A leucine on a surface loop sits at the center of this site on KdsC, the 3-deoxy-D-manno-octulosonate 8-phosphate phosphatase from Bacteroidota. Facing it is an 82-residue minibinder that lays two helices across the target. All structures and binding outcomes described here come from computation rather than experiment.

Target sequence: MSKLSHIKLLVLDVDGTMTDGGIYIMEDGRQFKKFHARDGLGIKEAIKAGVEVGIISHSLATEMVNSRANMLGMKHFYVGQRPKLEVLNEWMKALDISYSEVCFIGDDLNDLEVMQKVGFSACPADAASGIKKIAKVVLDRKGGDAAVREFIDRFILSGD

Starting binder sequence: SIEELERELVELAERIAQKAEALSYALAGFIKALKSKPGGEESEELKEEYIEYYIRRIKQVLLNMKYALRAFARVAEAYERQ

The two are predicted to dock like this:
Amino acid sequence: MSKLSHIKLLVLDVDGTMTDGGIYIMEDGRQFKKFHARDGLGIKEAIKAGVEVGIISHSLATEMVNSRANMLGMKHFYVGQRPKLEVLNEWMKALDISYSEVCFIGDDLNDLEVMQKVGFSACPADAASGIKKIAKVVLDRKGGDAAVREFIDRFILSGD
Amino acid sequence: SIEELERELVELAERIAQKAEALSYALAGFIKALKSKPGGEESEELKEEYIEYYIRRIKQVLLNMKYALRAFARVAEAYERQ
């Protein structure tokens, strides 16, 4: 059985996980990101099922990430430059949960420390080599191509 | 209007300050990666991967700052002519 029935918090990286990792900059310096609709539906269903879902991102596109998090009804999201493990530890204290109750999906080396600490880690198929070596699961789908939905279907909502 | 130019300058200054913070973190990470002393082949591969990561990150931040700095200079000139 691959169900993670005791998981209380799913934490998502954004760039390269919820997106394809592309940096899209218009001539005037404005940026855009492409999110996947199936990820969005999966996240909403995980929240309905009682799993907290949040974002910890070092993205330079703060307003876009915050907007996406709000659109999906997330209660916990952080966009900034603090080490991701520090942010996670604060949330865990506030939620009164342990690492064994946390999943993290990430794709690049700024995720490595936090992924080594959480009870279950996963990465998209196109994640960095150092990340694929330590993730519990390397997903079949790529970042921005419904990898988050794949994780949720396989490990959060399996049997539903 | 002067009020509109002032709002733009504040917004741009805040964006530039956020990028400066990101640059500071990326430079510190880059320096740490270059100074690390690997203890084997896997550690050497990880060091190389960190170096590549931070180079990409620094380039990304500098590109973002370039556009914000250009916009700031343009608006600041308009403001000074008021």

In the starting model, binder helix 1 rests against target Q81. Helix 2 runs from target K133 and S129, past D108 and L109, over the central leucine, L60, and on to I23, I25 and Q31. Every mutant is built on the running best, initially the starting design, and all mutations are in the binder.

V61→L is predicted to render the binder far less potent at binding the target than the running best. The valine, on helix 2, lies against target L60, whereas the leucine mutant cannot be placed on the target with confidence. A longer side chain may not fit this close contact, although there is no reliable structure to confirm it.

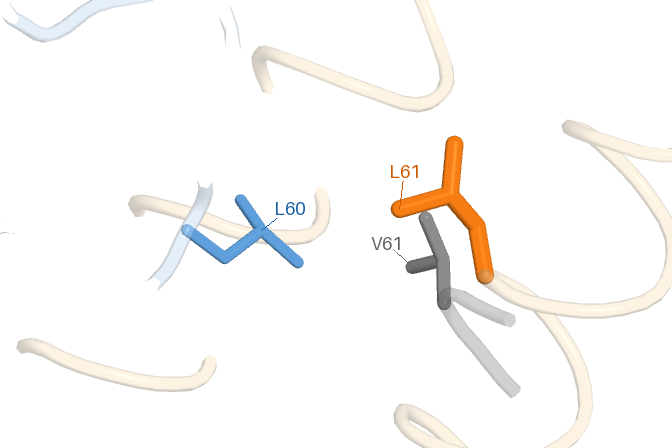
V61→L beside target L60, with the old side chain in gray, the new one in orange and target residues in blue. The close-ups each come from a single predicted structure, whose polar contacts are dashed; the text counts only contacts that most of the models share.

Y53→H, set against the running best, is computed to be far worse. The helix 2 tyrosine spans target D108, L109 and N110, and with histidine no dependable binding arrangement emerges. The smaller, more polar ring probably cannot cover this patch, and Y53 stays.

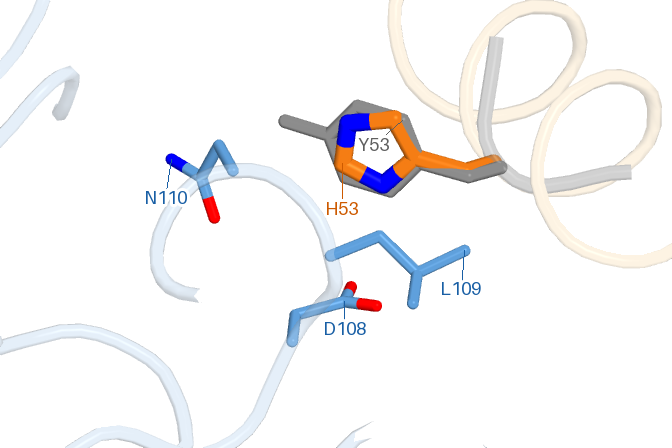
Y53→H with target D108, L109 and N110.

With Q18→Y applied, predicted binding is enhanced. The glutamine on helix 1 only grazes target T62. Tyrosine packs against target L60, T62, G80 and Q81, and hydrogen bonds to Q81 and the backbone of S59. A ring with a polar tip seems well suited to loops that offer both packing surface and hydrogen-bond partners. Elsewhere, binder Y25 reaches target P83, and binder E11 comes near the like-charged target E63. This mutant becomes the running best.

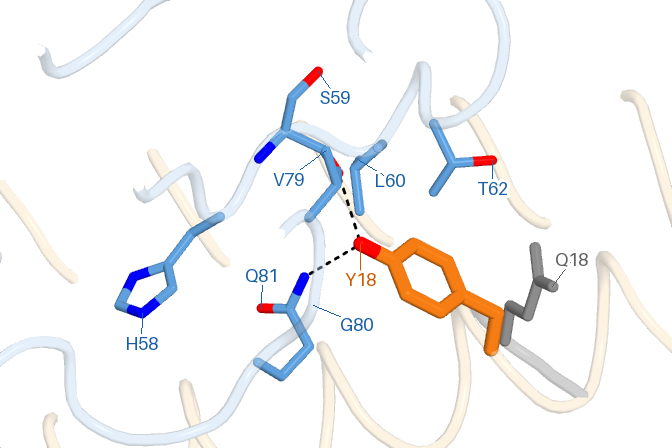
Q18→Y among target S59, L60, T62, G80 and Q81.

E21→Q and V61→S together are expected to make the binder far less potent. Position 21 on helix 1 loses most of its contact with target Q81, as does position 61 with target L60. Binder Y53 gains a hydrogen bond to target N110, while binder Y25 leaves target P83. A small polar serine is a plausible poor partner for leucine, but the loss cannot be assigned to either mutation alone, and neither is kept.

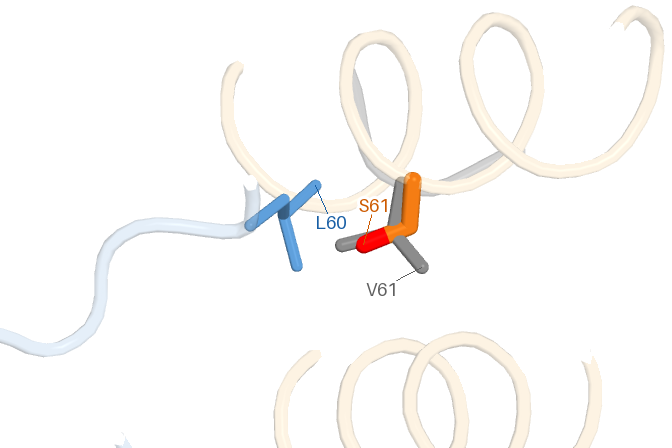
V61→S next to target L60.

K19→Y ranks better than the running best in the prediction. The helix 1 lysine has no steady contact with the target, whereas tyrosine settles against target L60. The ring likely buries more of this hydrophobic side chain, outweighing a lost contact between binder Y67 and target I25. Y19 is carried forward with Y18.

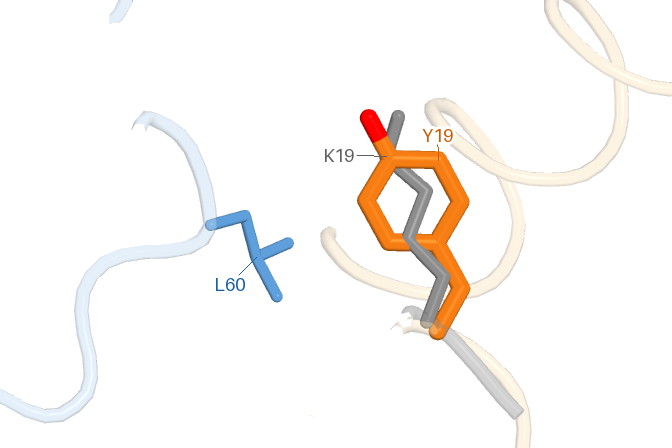
K19→Y next to target L60.

With A22→H applied, modelled binding is reduced. The alanine on helix 1 touches only target Q81, while histidine also reaches H58, L60 and G80, and binder Y50 picks up target L112. However, binder Y18 loses both its packing and its hydrogen bond with target Q81. The larger residue appears to compete with a well-placed neighbor, so alanine remains.

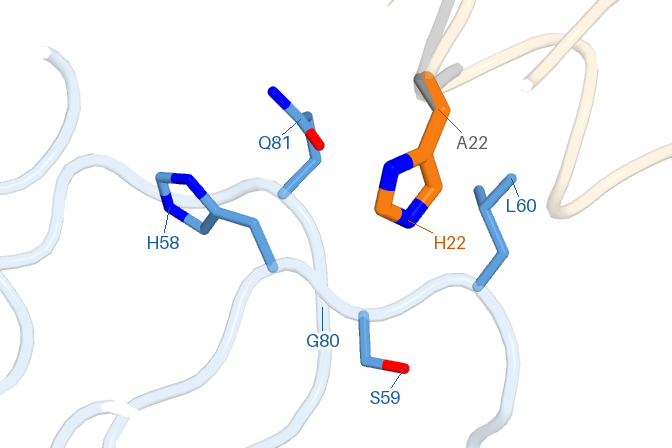
A22→H with target H58, S59, L60, G80 and Q81.

E21→K combined with F30→L is predicted to leave the binder less potent. Lysine only brushes target Q81, where glutamate packed against it. Position 30, farther along helix 1, has no lasting target contact with either side chain. The contacts point toward position 21, although this pair does not separate the two effects. Both mutations are dropped.

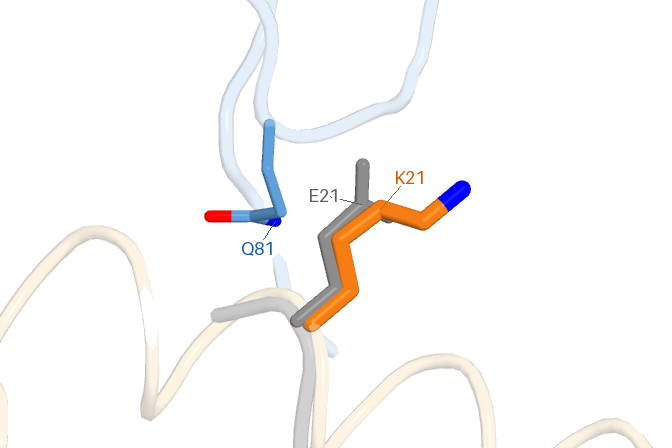
E21→K beside target Q81.

Q60→E is computed to be about equivalent to the running best. Both side chains reach from helix 2 to lie against target I23 and L60. Their nearly identical shape probably preserves the packing, and the added charge brings no evident benefit here. The running best keeps glutamine.

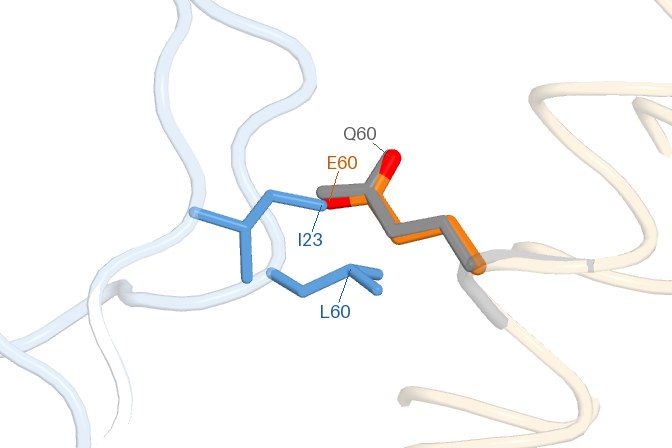
Q60→E with target I23 and L60.

With Y25→G applied, binding is expected to weaken. The tyrosine on helix 1 covers target Q81 and P83, and glycine holds neither. Binder L63 and Y67 gain contact with target I25, evidently without making up the difference. Loss of the ring is a likely cause, and glycine may also loosen the helix.

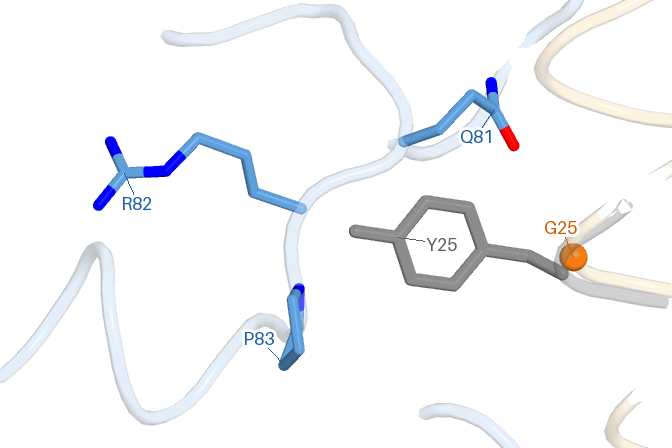
Y25→G with target Q81, R82 and P83.

E49→I renders the binder far less potent in the prediction. The helix 2 glutamate packs against target L109 and S129 and hydrogen bonds to the backbone of S129 and G130. Isoleucine retains only the L109 contact. The salt bridge from binder E45 to target K133 also disappears, along with the packing of binder Y50 on target L109. The carboxylate seems to fasten this end of the helix through bonds that a hydrocarbon cannot form.

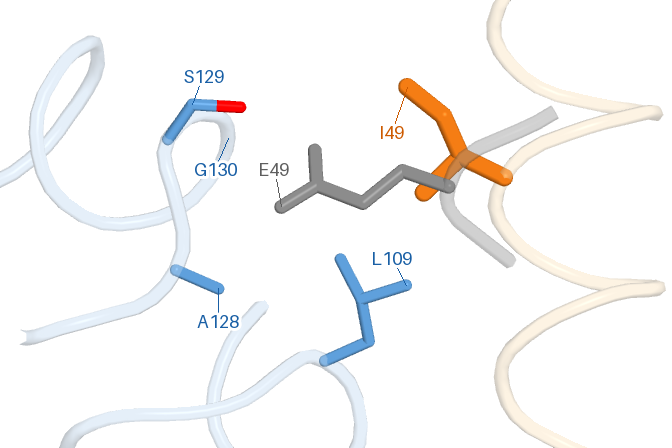
E49→I with target L109, A128, S129 and G130.

L63→Y comes out about level with the running best in modelled binding. The leucine on helix 2 now only skims target I25, and tyrosine makes fuller contact with it. Extra packing at this edge of the site appears to count for little, and the mutation is not adopted.

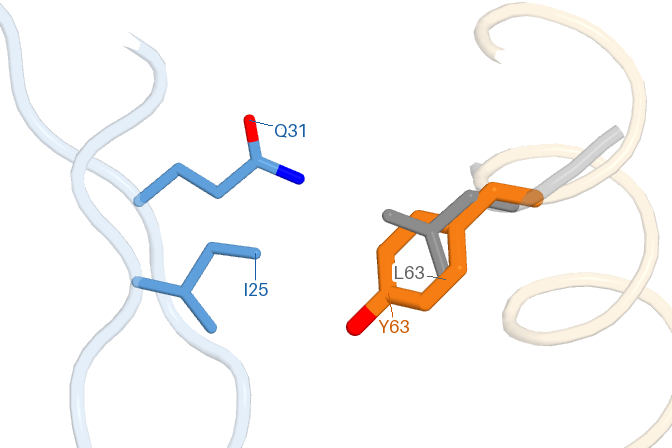
L63→Y with target I25 and Q31.

With Y67→H applied, predicted binding is roughly maintained. In the running best, this tyrosine late in helix 2 has no persistent contact with the target, and histidine makes none either. That is consistent with the neutral result, and Y67 stays.

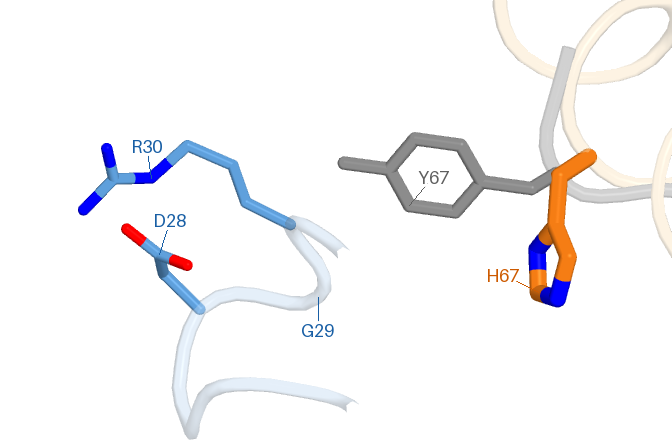
Y67→H near target D28, G29 and R30.

F30→L alone is expected to leave the binder about equally potent. Neither hydrophobic residue engages the target, and phenylalanine is retained. The result suggests that the lysine at position 21 was responsible for the decline of the earlier double mutant.

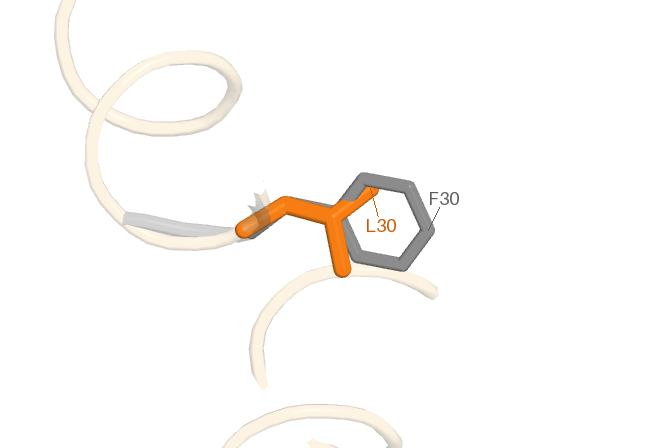
F30→L, with no target residue close enough to be drawn.

E49→L is computed to be worse than the running best. Leucine makes only glancing contact with target L109, S129 and G130 and cannot replace the glutamate's hydrogen bonds to the backbone. Binder Y50 gains contact with target L112. The penalty is smaller than with isoleucine, perhaps because the salt bridge from binder E45 survives, but both mutants argue for a hydrogen-bond acceptor here.

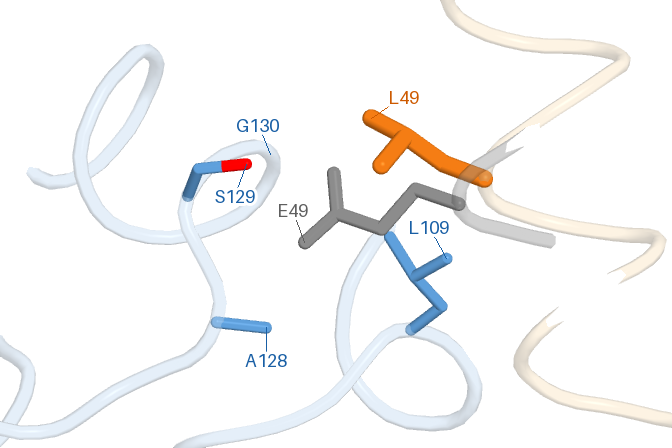
E49→L with target L109, A128, S129 and G130.

With E21→R applied, modelled binding is reduced. Glutamate rests on target Q81, whereas arginine finds no stable partner. Its length may be unsuitable, or its positive charge may be unwelcome near target R82, although the contacts show no direct repulsion.

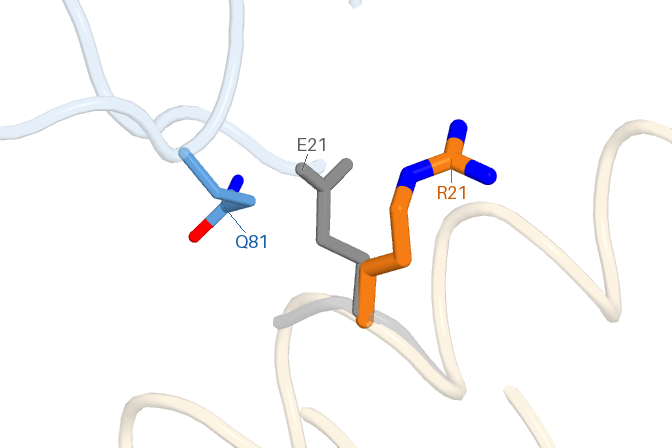
E21→R beside target Q81.

E21→K alone is predicted to make the binder less potent. Packing on target Q81 again dwindles to a light touch, showing that this mutation is unfavorable without F30→L. Every replacement tried at position 21 weakens that contact, and glutamate is kept.

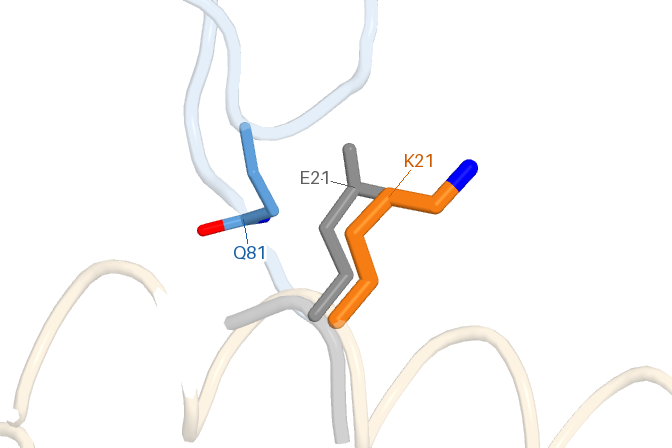
E21→K as a single mutation, beside target Q81.

Q60→E paired with N64→T ranks better than the running best in the prediction. Binder E60 keeps its packing on target I23 and L60 and adds a hydrogen bond to target Q31. One turn along helix 2, threonine preserves the asparagine's hydrogen bond to Q31 and contact with L60, and also meets target G29. On helix 1, binder R15 forms a salt bridge with target D28 and a hydrogen bond to its backbone, while approaching the like-charged target R30. Because Q60→E alone was neutral, the gain seems to require the compact, branched threonine, either by itself or in concert with E60. Both mutations are carried forward.

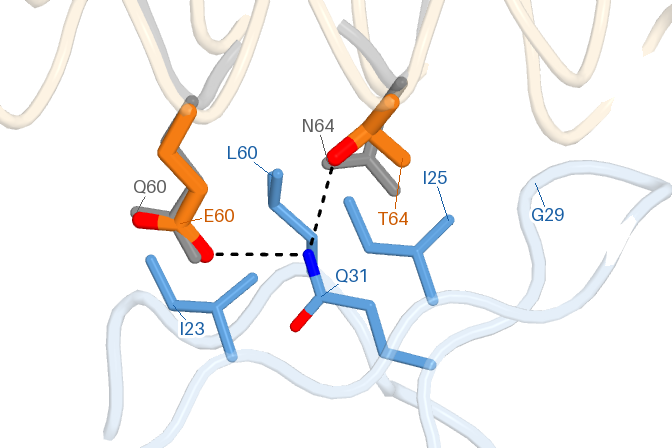
Q60→E and N64→T with target I23, I25, G29, Q31 and L60.

With E60→F applied, computed binding is reduced. Phenylalanine lies against target I23, Q31 and L60 but gives up the hydrogen bond to Q31, and binder R15 loses both links to target D28. Binder Y25 and Y67 gain contacts with target P83 and G29, respectively, and binder E11 is no longer close to target E63. The lost polar interactions apparently matter more than these gains, so E60 stays.

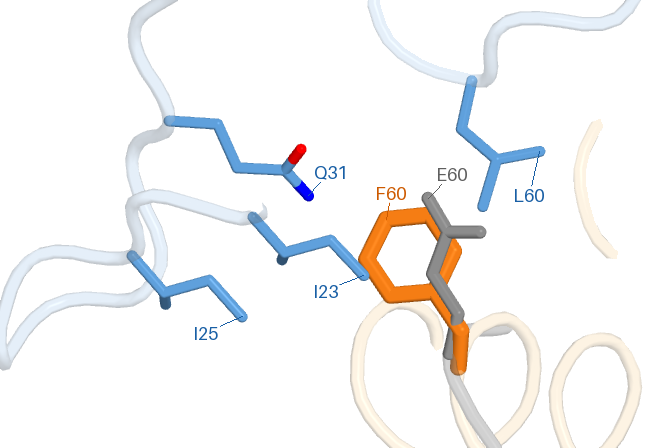
E60→F with target I23, I25, Q31 and L60.

The overall best design carries Q18→Y, K19→Y, Q60→E and N64→T. It is predicted to bind far better than the starting design, and its interface is modelled with confidence.

Final binder sequence: SIEELERELVELAERIAYYAEALSYALAGFIKALKSKPGGEESEELKEEYIEYYIRRIKEVLLTMKYALRAFARVAEAYERQ

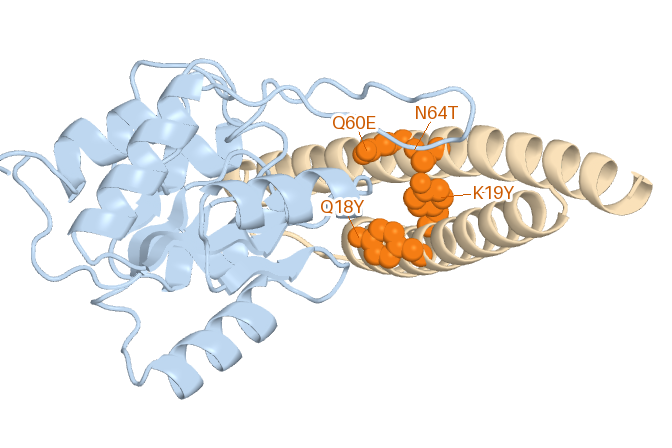
The final complex, with the target in pale blue, the binder in pale orange and the side chains that differ from the start as orange spheres.

The predictions favor a binder that surrounds target L60 and hydrogen bonds to the loops around it. On binder helix 1, this means tyrosines at 18 and 19, with E21, a small A22 and an aromatic Y25 against target Q81. On helix 2, they favor valine at 61 against target L60, and E60 with T64 bonding to target Q31. Toward the other end of that helix, binder Y53 covers target D108 to N110, and binder E49 accepts hydrogen bonds from the backbone of target S129 and G130. Salt bridges from binder R15, E45 and R56 and hydrogen bonds from R57 complete the modelled interface, although no mutant tests them directly.

The predictions disfavor a positive charge at binder position 21, a bulky histidine at 22, glycine at 25, aliphatic residues at 49, histidine at 53, phenylalanine at 60 and leucine at 61. Serine at 61 is also suspect, though it appears only in a double mutant. Positions 30, 63 and 67 tolerate the substitutions tried but gain nothing from them. Added bulk is favored where it reaches target L60 while leaving neighboring packing and hydrogen bonds intact.